The target was the YgiT-type zinc finger domain-containing protein from the Bacillus cereus group.

Target sequence: MSKYEKPKCDCGEELVYWTQPVQTLVYRINKSGRKAKKPYRNGILIEGCVDRLVCDKCESEYDIEFDEKSRVIRGGVYSY

Starting minibinder sequence: GLEELEEVIKRVKDPELKFILGHYLMKLYMAQAKPRKKAAHFVRHIAYELIGALKEYKFPSKEDRELAKEFVRLVKQYAREVYGVEIEEELN

This is the structural model for those sequences.
């Protein structure tokens, strides 16, 4: 088993896991023609597609990768 | 291959479930762009996330629940056959 080290920026700081999860919300349309203020149904929250690792210090961004045990490791510079 | 997953999605009637399955299928397609070893680890992650999400999901019909189970089975088969990755979680 390879030992695990938290992913770090090239500057040496530990990276944070930056995520923008997605959720389906369903609204009625009022007689006024506007979307209701509150949804009548909330879908489940699922992980996003643009998640990345970010350095809080220098704002560098990296791809999220996983090892064989699904632990978070750093990939290359984040590709948009 | 991933085409079988597309066919399952076409049969789903619940729009939210259709979106969820399509979302994870897109992530599987995105994983193909990675070097094979890295893609394997990503596919493992995607599969566990998919199964976790579906375990939380309240299915509106038995038919859609069975389609979700078939989708999971096919993802696990794809992971094993293409990447040699075994997924040890199930959608009941």
């Amino acid at each position: 088993m390879s030992k695990y080290e938290k992913p770090k920026c090239d500057c040496g700081e530990e990276l944070v896991y930056w995520t923008q999860p997605v959720q389906t919300l369903v609204y009625r349309i009022n007689k006024s023609g506007r979307k209701a203020k509150k949804p009548y149904r909330n879908g489940i929250l699922i992980e996003g597609c643009v998640d990345r690792l970010v350095c809080d210090k220098c704002e560098s961004e990296y791809d999220i990768e996983f090892d064989e045990k699904s632990r978070v490791i750093r990939g290359g510079v984040y590709s948009y | 291959g991933l085409e079988e997953l597309e066919e399952v999605i076409k049969r789903v009637k619940d729009p939210e479930l259709k979106f969820i399955l399509g979302h994870y299928l897109m992530k599987l397609y995105m994983a193909q762009a990675k070097p094979r070893k890295k893609a394997a680890h990503f596919v493992r992650h995607i599969a566990y996330e998919l199964i976790g999400a579906l375990k939380e999901y309240k299915f509106p019909s038995k038919e859609d629940r069975e389609l979700a189970k078939e989708f999971v089975r096919l993802v696990k088969q794809y992971a094993r056959e293409v990447y040699g990755v075994e997924i040890e979680e199930e959608l009941n």

All structures and effects on binding described here came from computation, and none was measured experimentally.

The binder edit Tyr57→Trp was predicted to weaken binding relative to the starting design. Tyr57, in a loop, had rested against target Ile44, whereas the mutant could not be placed reliably on the target. The larger indole may have fitted poorly, but there were no dependable contacts to confirm this.

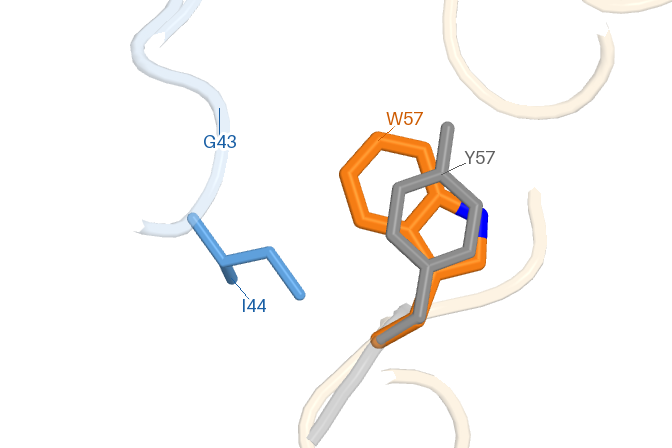
Tyr57→Trp is shown beside target Gly43 and Ile44, with the old side chain gray, the new one orange and target residues blue. These views use one predicted model apiece and draw its polar contacts as dashes; the text goes by what most predictions agree on, which may be fewer bonds.

Phe42→Met, in helix 3, also scored below the starting design. Phe42 had lain against target Phe66, and with methionine the binding geometry became uncertain. A flexible thioether was probably a poor substitute for contact between two aromatic rings.

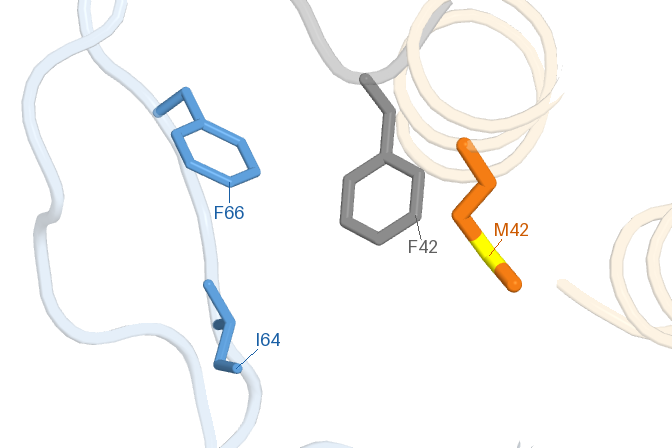
Phe42→Met is shown with target Ile64 and Phe66.

Tyr57→Phe gave stronger predicted binding, and this mutant became the current lead. The ring still met target Ile44, while binder Phe19 gained contact with target Ile46 and binder Met26 with target Cys49. Removing the hydroxyl may have suited the nonpolar isoleucine while preserving a ring of suitable size.

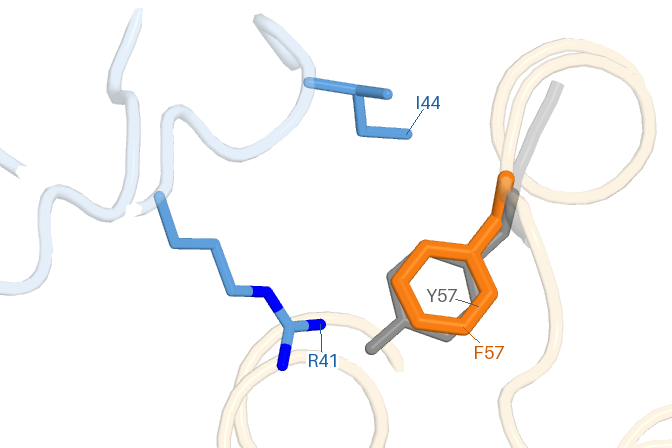
Tyr57→Phe is shown near target Arg41 and Ile44.

His23→Trp, in helix 2, left predicted binding about the same and was not kept. Like histidine, tryptophan touched target Ile46 and hydrogen-bonded to the Glu47 backbone, and it also reached target Val22, Gly48 and Cys49. Binder Ile20 gained contact with Ile46, but binder Tyr24 and Lys27 lost their packing against Ile46 and Glu47, respectively. These gains and losses may have cancelled.

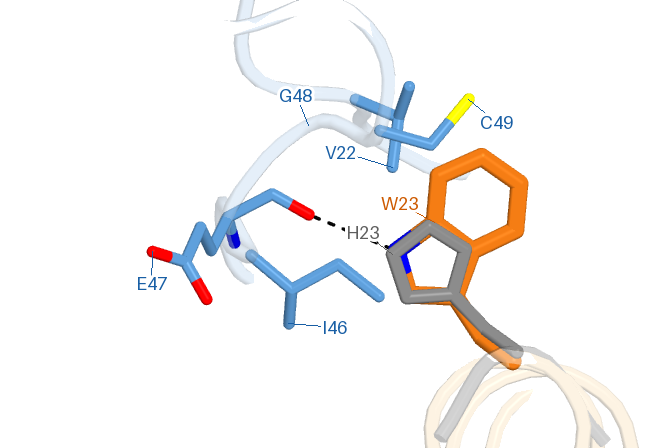
His23→Trp is shown among target Val22, Ile46, Glu47, Gly48 and Cys49.

With Glu16→His, in helix 2, predicted binding was much weaker. In the current lead, Glu16 lay against target Thr24 and Gly43, formed a salt bridge with target Arg41 and hydrogen-bonded to the Ile44 backbone. The mutant had no well-defined bound arrangement, plausibly because a largely neutral imidazole could not take over the carboxylate's roles.

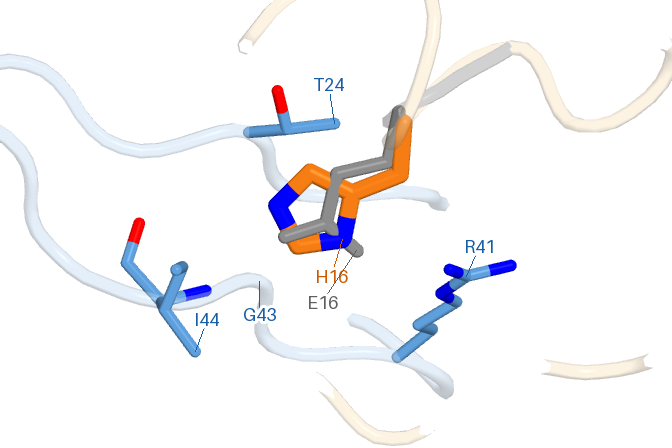
Glu16→His is shown overlaid on the earlier design's pose, with target Thr24, Arg41, Gly43 and Ile44.

His41→Asn, in helix 3, scored above the current lead and was carried forward. Asparagine preserved the hydrogen bond to the backbone of target Phe66 and the contacts with Phe66 and Asp67, but no longer reached target Glu68. Binder Lys27 also lost its packing and salt bridge with target Glu47. A compact amide may have made the backbone bond more comfortably, although the contacts alone did not explain the gain.

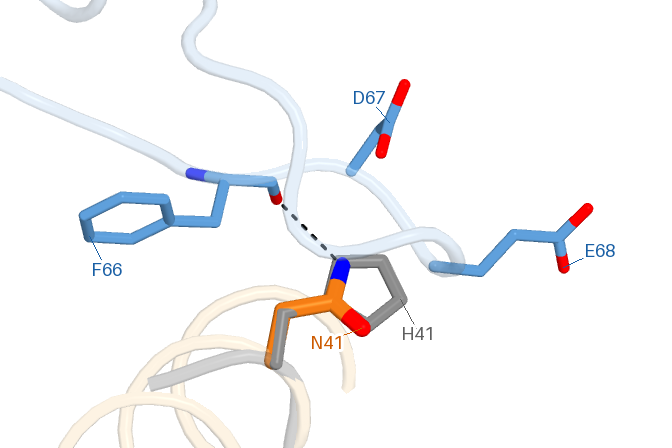
His41→Asn is shown alongside target Phe66, Asp67 and Glu68.

Lys38→Leu and Phe71→Tyr together were predicted to strengthen binding, and the double mutant became the current lead. In helix 3, Leu38 stayed against target Glu65 without lysine's salt bridge. Binder Lys34, in a loop, paired with Glu65 instead, and binder Lys27 recovered its salt bridge with target Glu47. Tyr71, in helix 4, made no consistent target contact, like the phenylalanine before it. The rearranged charge pairs may have helped, but neither edit was tested alone.

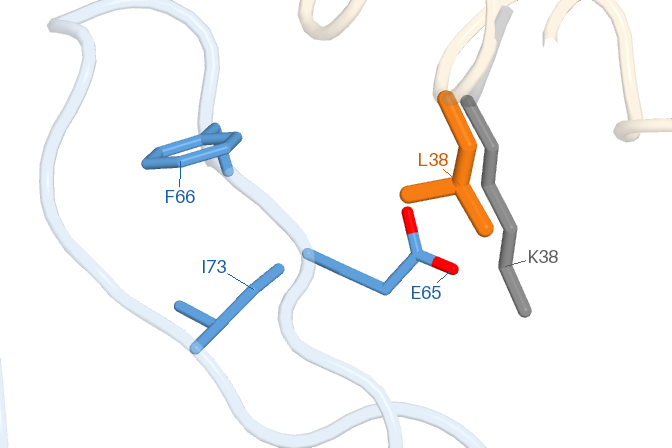
Lys38→Leu is shown with target Glu65, Phe66 and Ile73.

The mutant combining Leu38→Phe and Phe57→Met scored below the current lead. Phe38 retained contact with target Glu65 and extended to Ile73 and Gly75, while Met57 still touched target Ile44. Packing against target Glu47 was gained by binder Tyr24 and Lys27 and lost by binder His45. The added bulk at position 38 or the missing ring at position 57 could have been responsible, and their effects could not be separated.

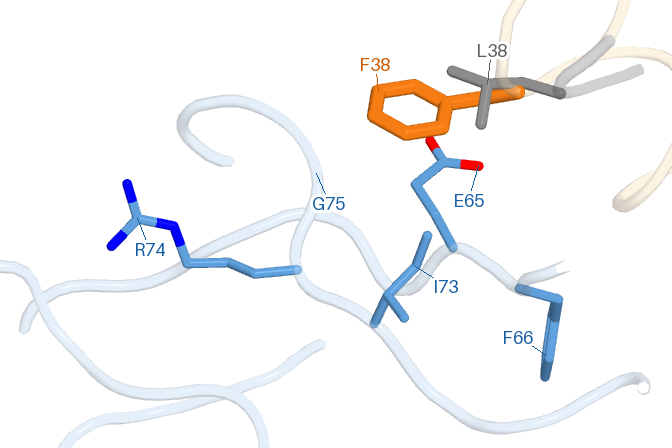
Leu38→Phe is shown with target Glu65, Phe66, Ile73, Arg74 and Gly75.

His45→Arg, in helix 3, was predicted to weaken binding greatly. Histidine had hydrogen-bonded to target Glu47 and fitted against both Glu47 and Phe66. Arginine kept the Phe66 contact and formed a salt bridge with Glu47, but no longer packed against that glutamate. New contacts from binder Lys27 to target Cys49 and binder Lys34 to target Glu65 did not compensate. The close fit of the imidazole apparently mattered more than an added charge pair.

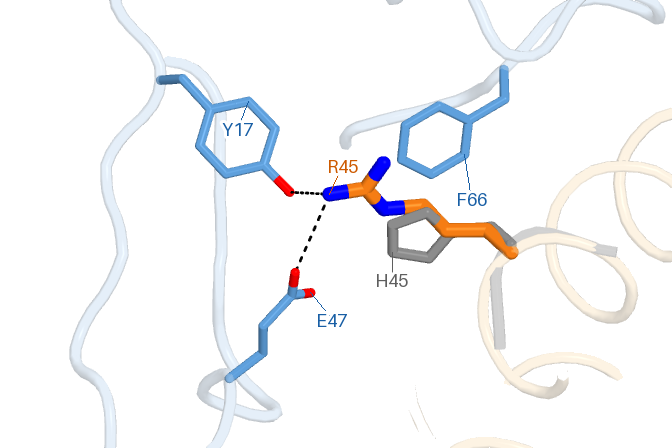
His45→Arg is shown near target Tyr17, Glu47 and Phe66.

Glu16→Asp scored far below the current lead. Aspartate touched and hydrogen-bonded to target Thr24, but lacked glutamate's interactions with target Arg41, Gly43 and the Ile44 backbone. Among other shifts, binder Phe19 lost contact with target Ile46. Because the charge was unchanged, the result suggested that the carboxylate needed glutamate's extra methylene to reach its partners.

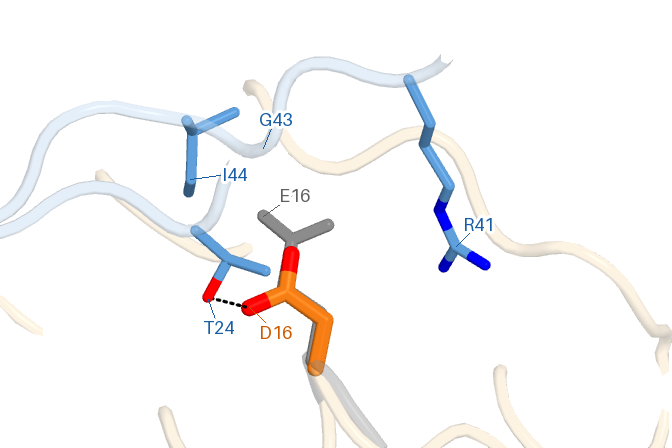
Glu16→Asp is shown beside target Thr24, Arg41, Gly43 and Ile44.

After Lys27→Glu, in helix 2, predicted binding was much weaker. Lysine had formed a salt bridge with target Glu47 and a hydrogen bond to the backbone of target Gly48. Glutamate made neither and brought its own negative charge against Glu47, probably turning an attraction into a repulsion.

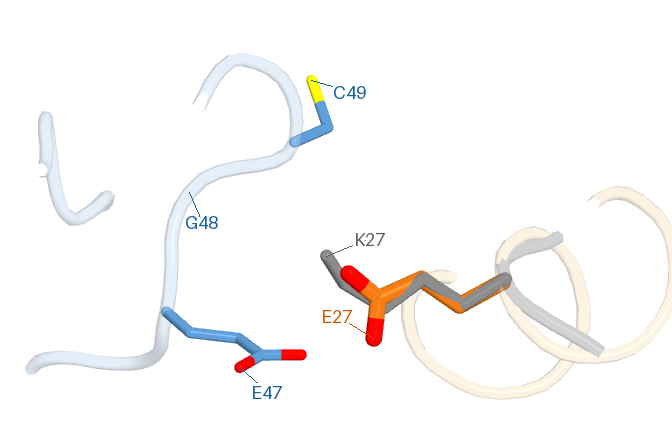
Lys27→Glu is shown with target Glu47, Gly48 and Cys49.

Ala53→Ile, in helix 3, sharply weakened predicted binding. Alanine had only grazed target Ile44 and Ile46, and isoleucine pressed against both. However, binder Ile20 and Glu56 lost contact with Ile44, and binder His45 lost its packing against target Glu47. Although chemically suited to this hydrophobic patch, the branched side chain seemed to crowd out neighbors that already covered it.

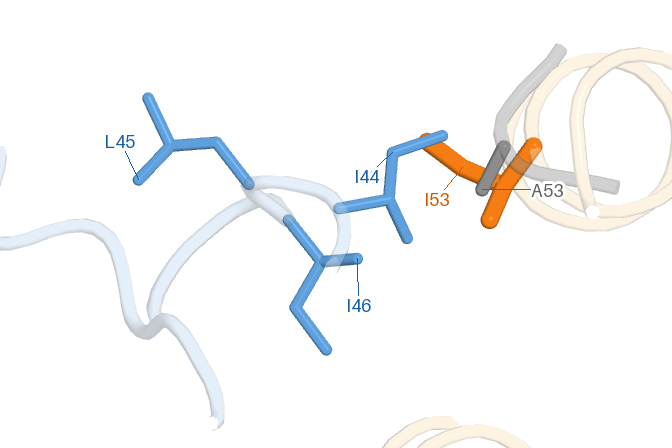
Ala53→Ile is shown alongside target Ile44, Leu45 and Ile46.

Asp14→Ser and Glu56→Gln, made together, scored below the current lead. Asp14, in a loop, had formed a salt bridge with target Arg41, whereas serine had no lasting target contact. In helix 3, Gln56 touched target Ile44 as glutamate had, and elsewhere binder Glu16 lost contact with target Gly43. The missing salt bridge was a plausible cause, though an effect of Gln56 could not be excluded.

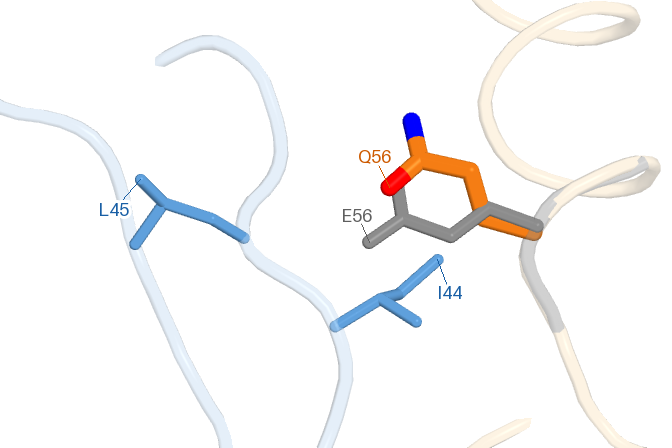
Glu56→Gln is shown near target Ile44 and Leu45.

Phe57→Pro was predicted to weaken binding. Proline did not maintain the phenyl ring's contact with target Ile44, and binder Ile20 lost that contact too. Packing on target Glu47 shifted from binder His45 to Tyr24 and Lys27. Proline was probably too short to cover Ile44 and may also have constrained the loop.

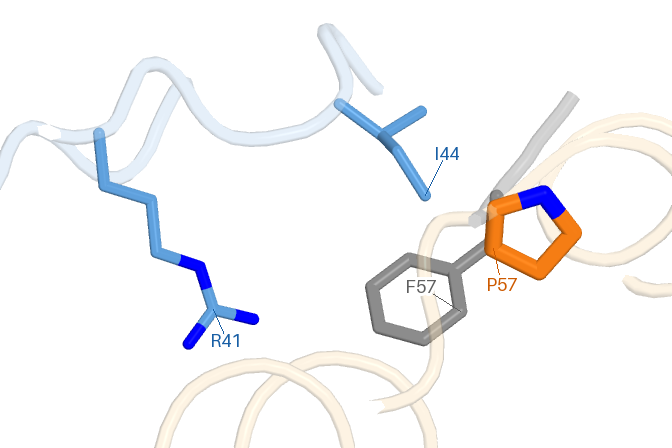
Phe57→Pro is shown with target Arg41 and Ile44.

With Phe42→Asp, the design scored far below the current lead. Aspartate only brushed target Phe66, where phenylalanine had packed, and the salt bridge from binder Lys34 to target Glu65 disappeared. Together with the methionine mutant, this suggested that Phe66 was best matched by an aromatic partner at this position.

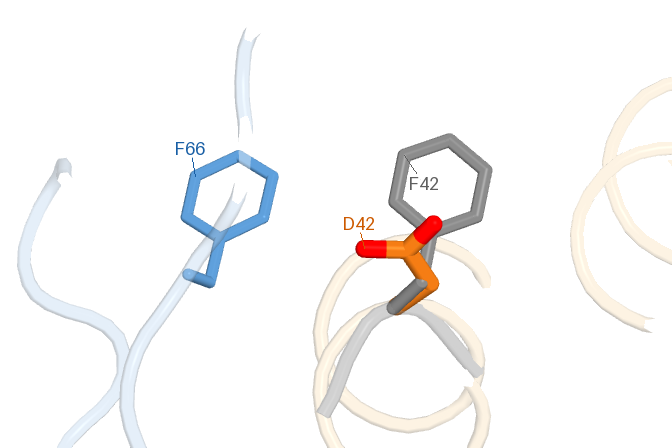
Phe42→Asp is shown beside target Phe66.

Asn41→Arg gave much weaker predicted binding than the current lead. The binder's new arginine kept the hydrogen bond to the backbone of target Phe66, still touched Phe66 and Asp67, and added a salt bridge with target Glu68. These contacts did not account for the loss, although the cost of ordering a long, flexible side chain and removing water from its charge may have contributed.

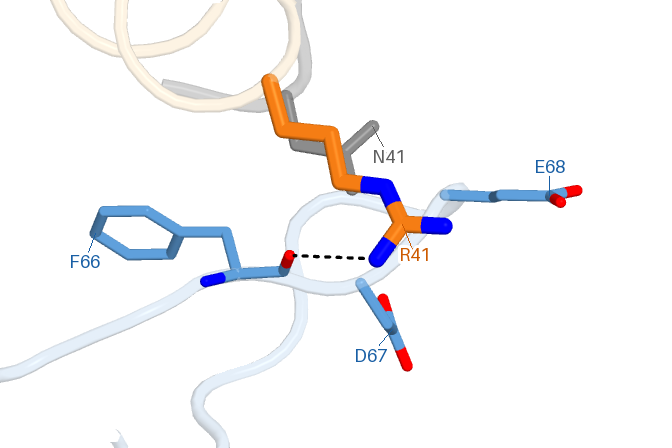
Asn41→Arg is shown with target Phe66, Asp67 and Glu68.

The best design overall carried Tyr57→Phe, His41→Asn, Lys38→Leu and Phe71→Tyr. It scored far above the starting design, and its interface was predicted with confidence.

Final minibinder sequence: GLEELEEVIKRVKDPELKFILGHYLMKLYMAQAKPRKLAANFVRHIAYELIGALKEFKFPSKEDRELAKEYVRLVKQYAREVYGVEIEEELN

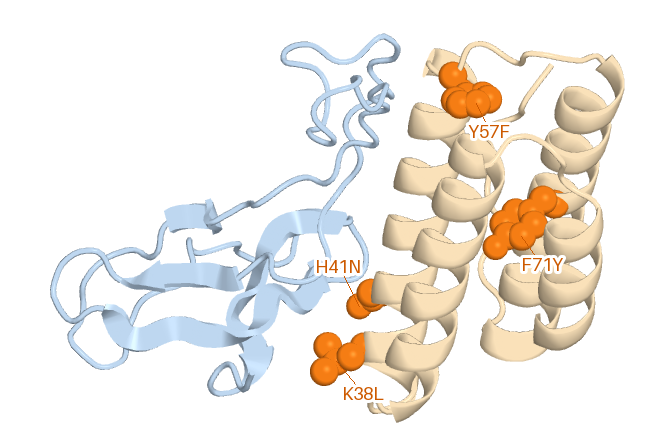
The whole final complex is shown with the target pale blue, the binder pale orange and side chains that differ from the start as orange spheres.

Taken together, the predictions favored a binder that engaged the target's Arg41–Cys49 stretch mainly through helix 2 and its Glu65–Glu68 stretch through helix 3. On the binder, they called for glutamate's charge and reach at position 16, a positive lysine at 27 facing target Glu47, and phenyl rings at 42 and 57 against target Phe66 and Ile44, respectively. Compact hydrogen-bonding side chains suited positions 41 (asparagine) and 45 (histidine), and a small alanine suited 53, whereas position 23 tolerated a larger ring without benefit. Support for Asp14 opposite target Arg41, and for Leu38 with Lys34 at target Glu65, came only from paired edits.

The predictions disfavored shortening or replacing the acid at 16, a negative charge at 27, loss of the ring at 42, bulk at 53, and tryptophan or proline at 57. They also disfavored arginine at 41 or 45, where even a new salt bridge to a target glutamate came with much weaker predicted binding.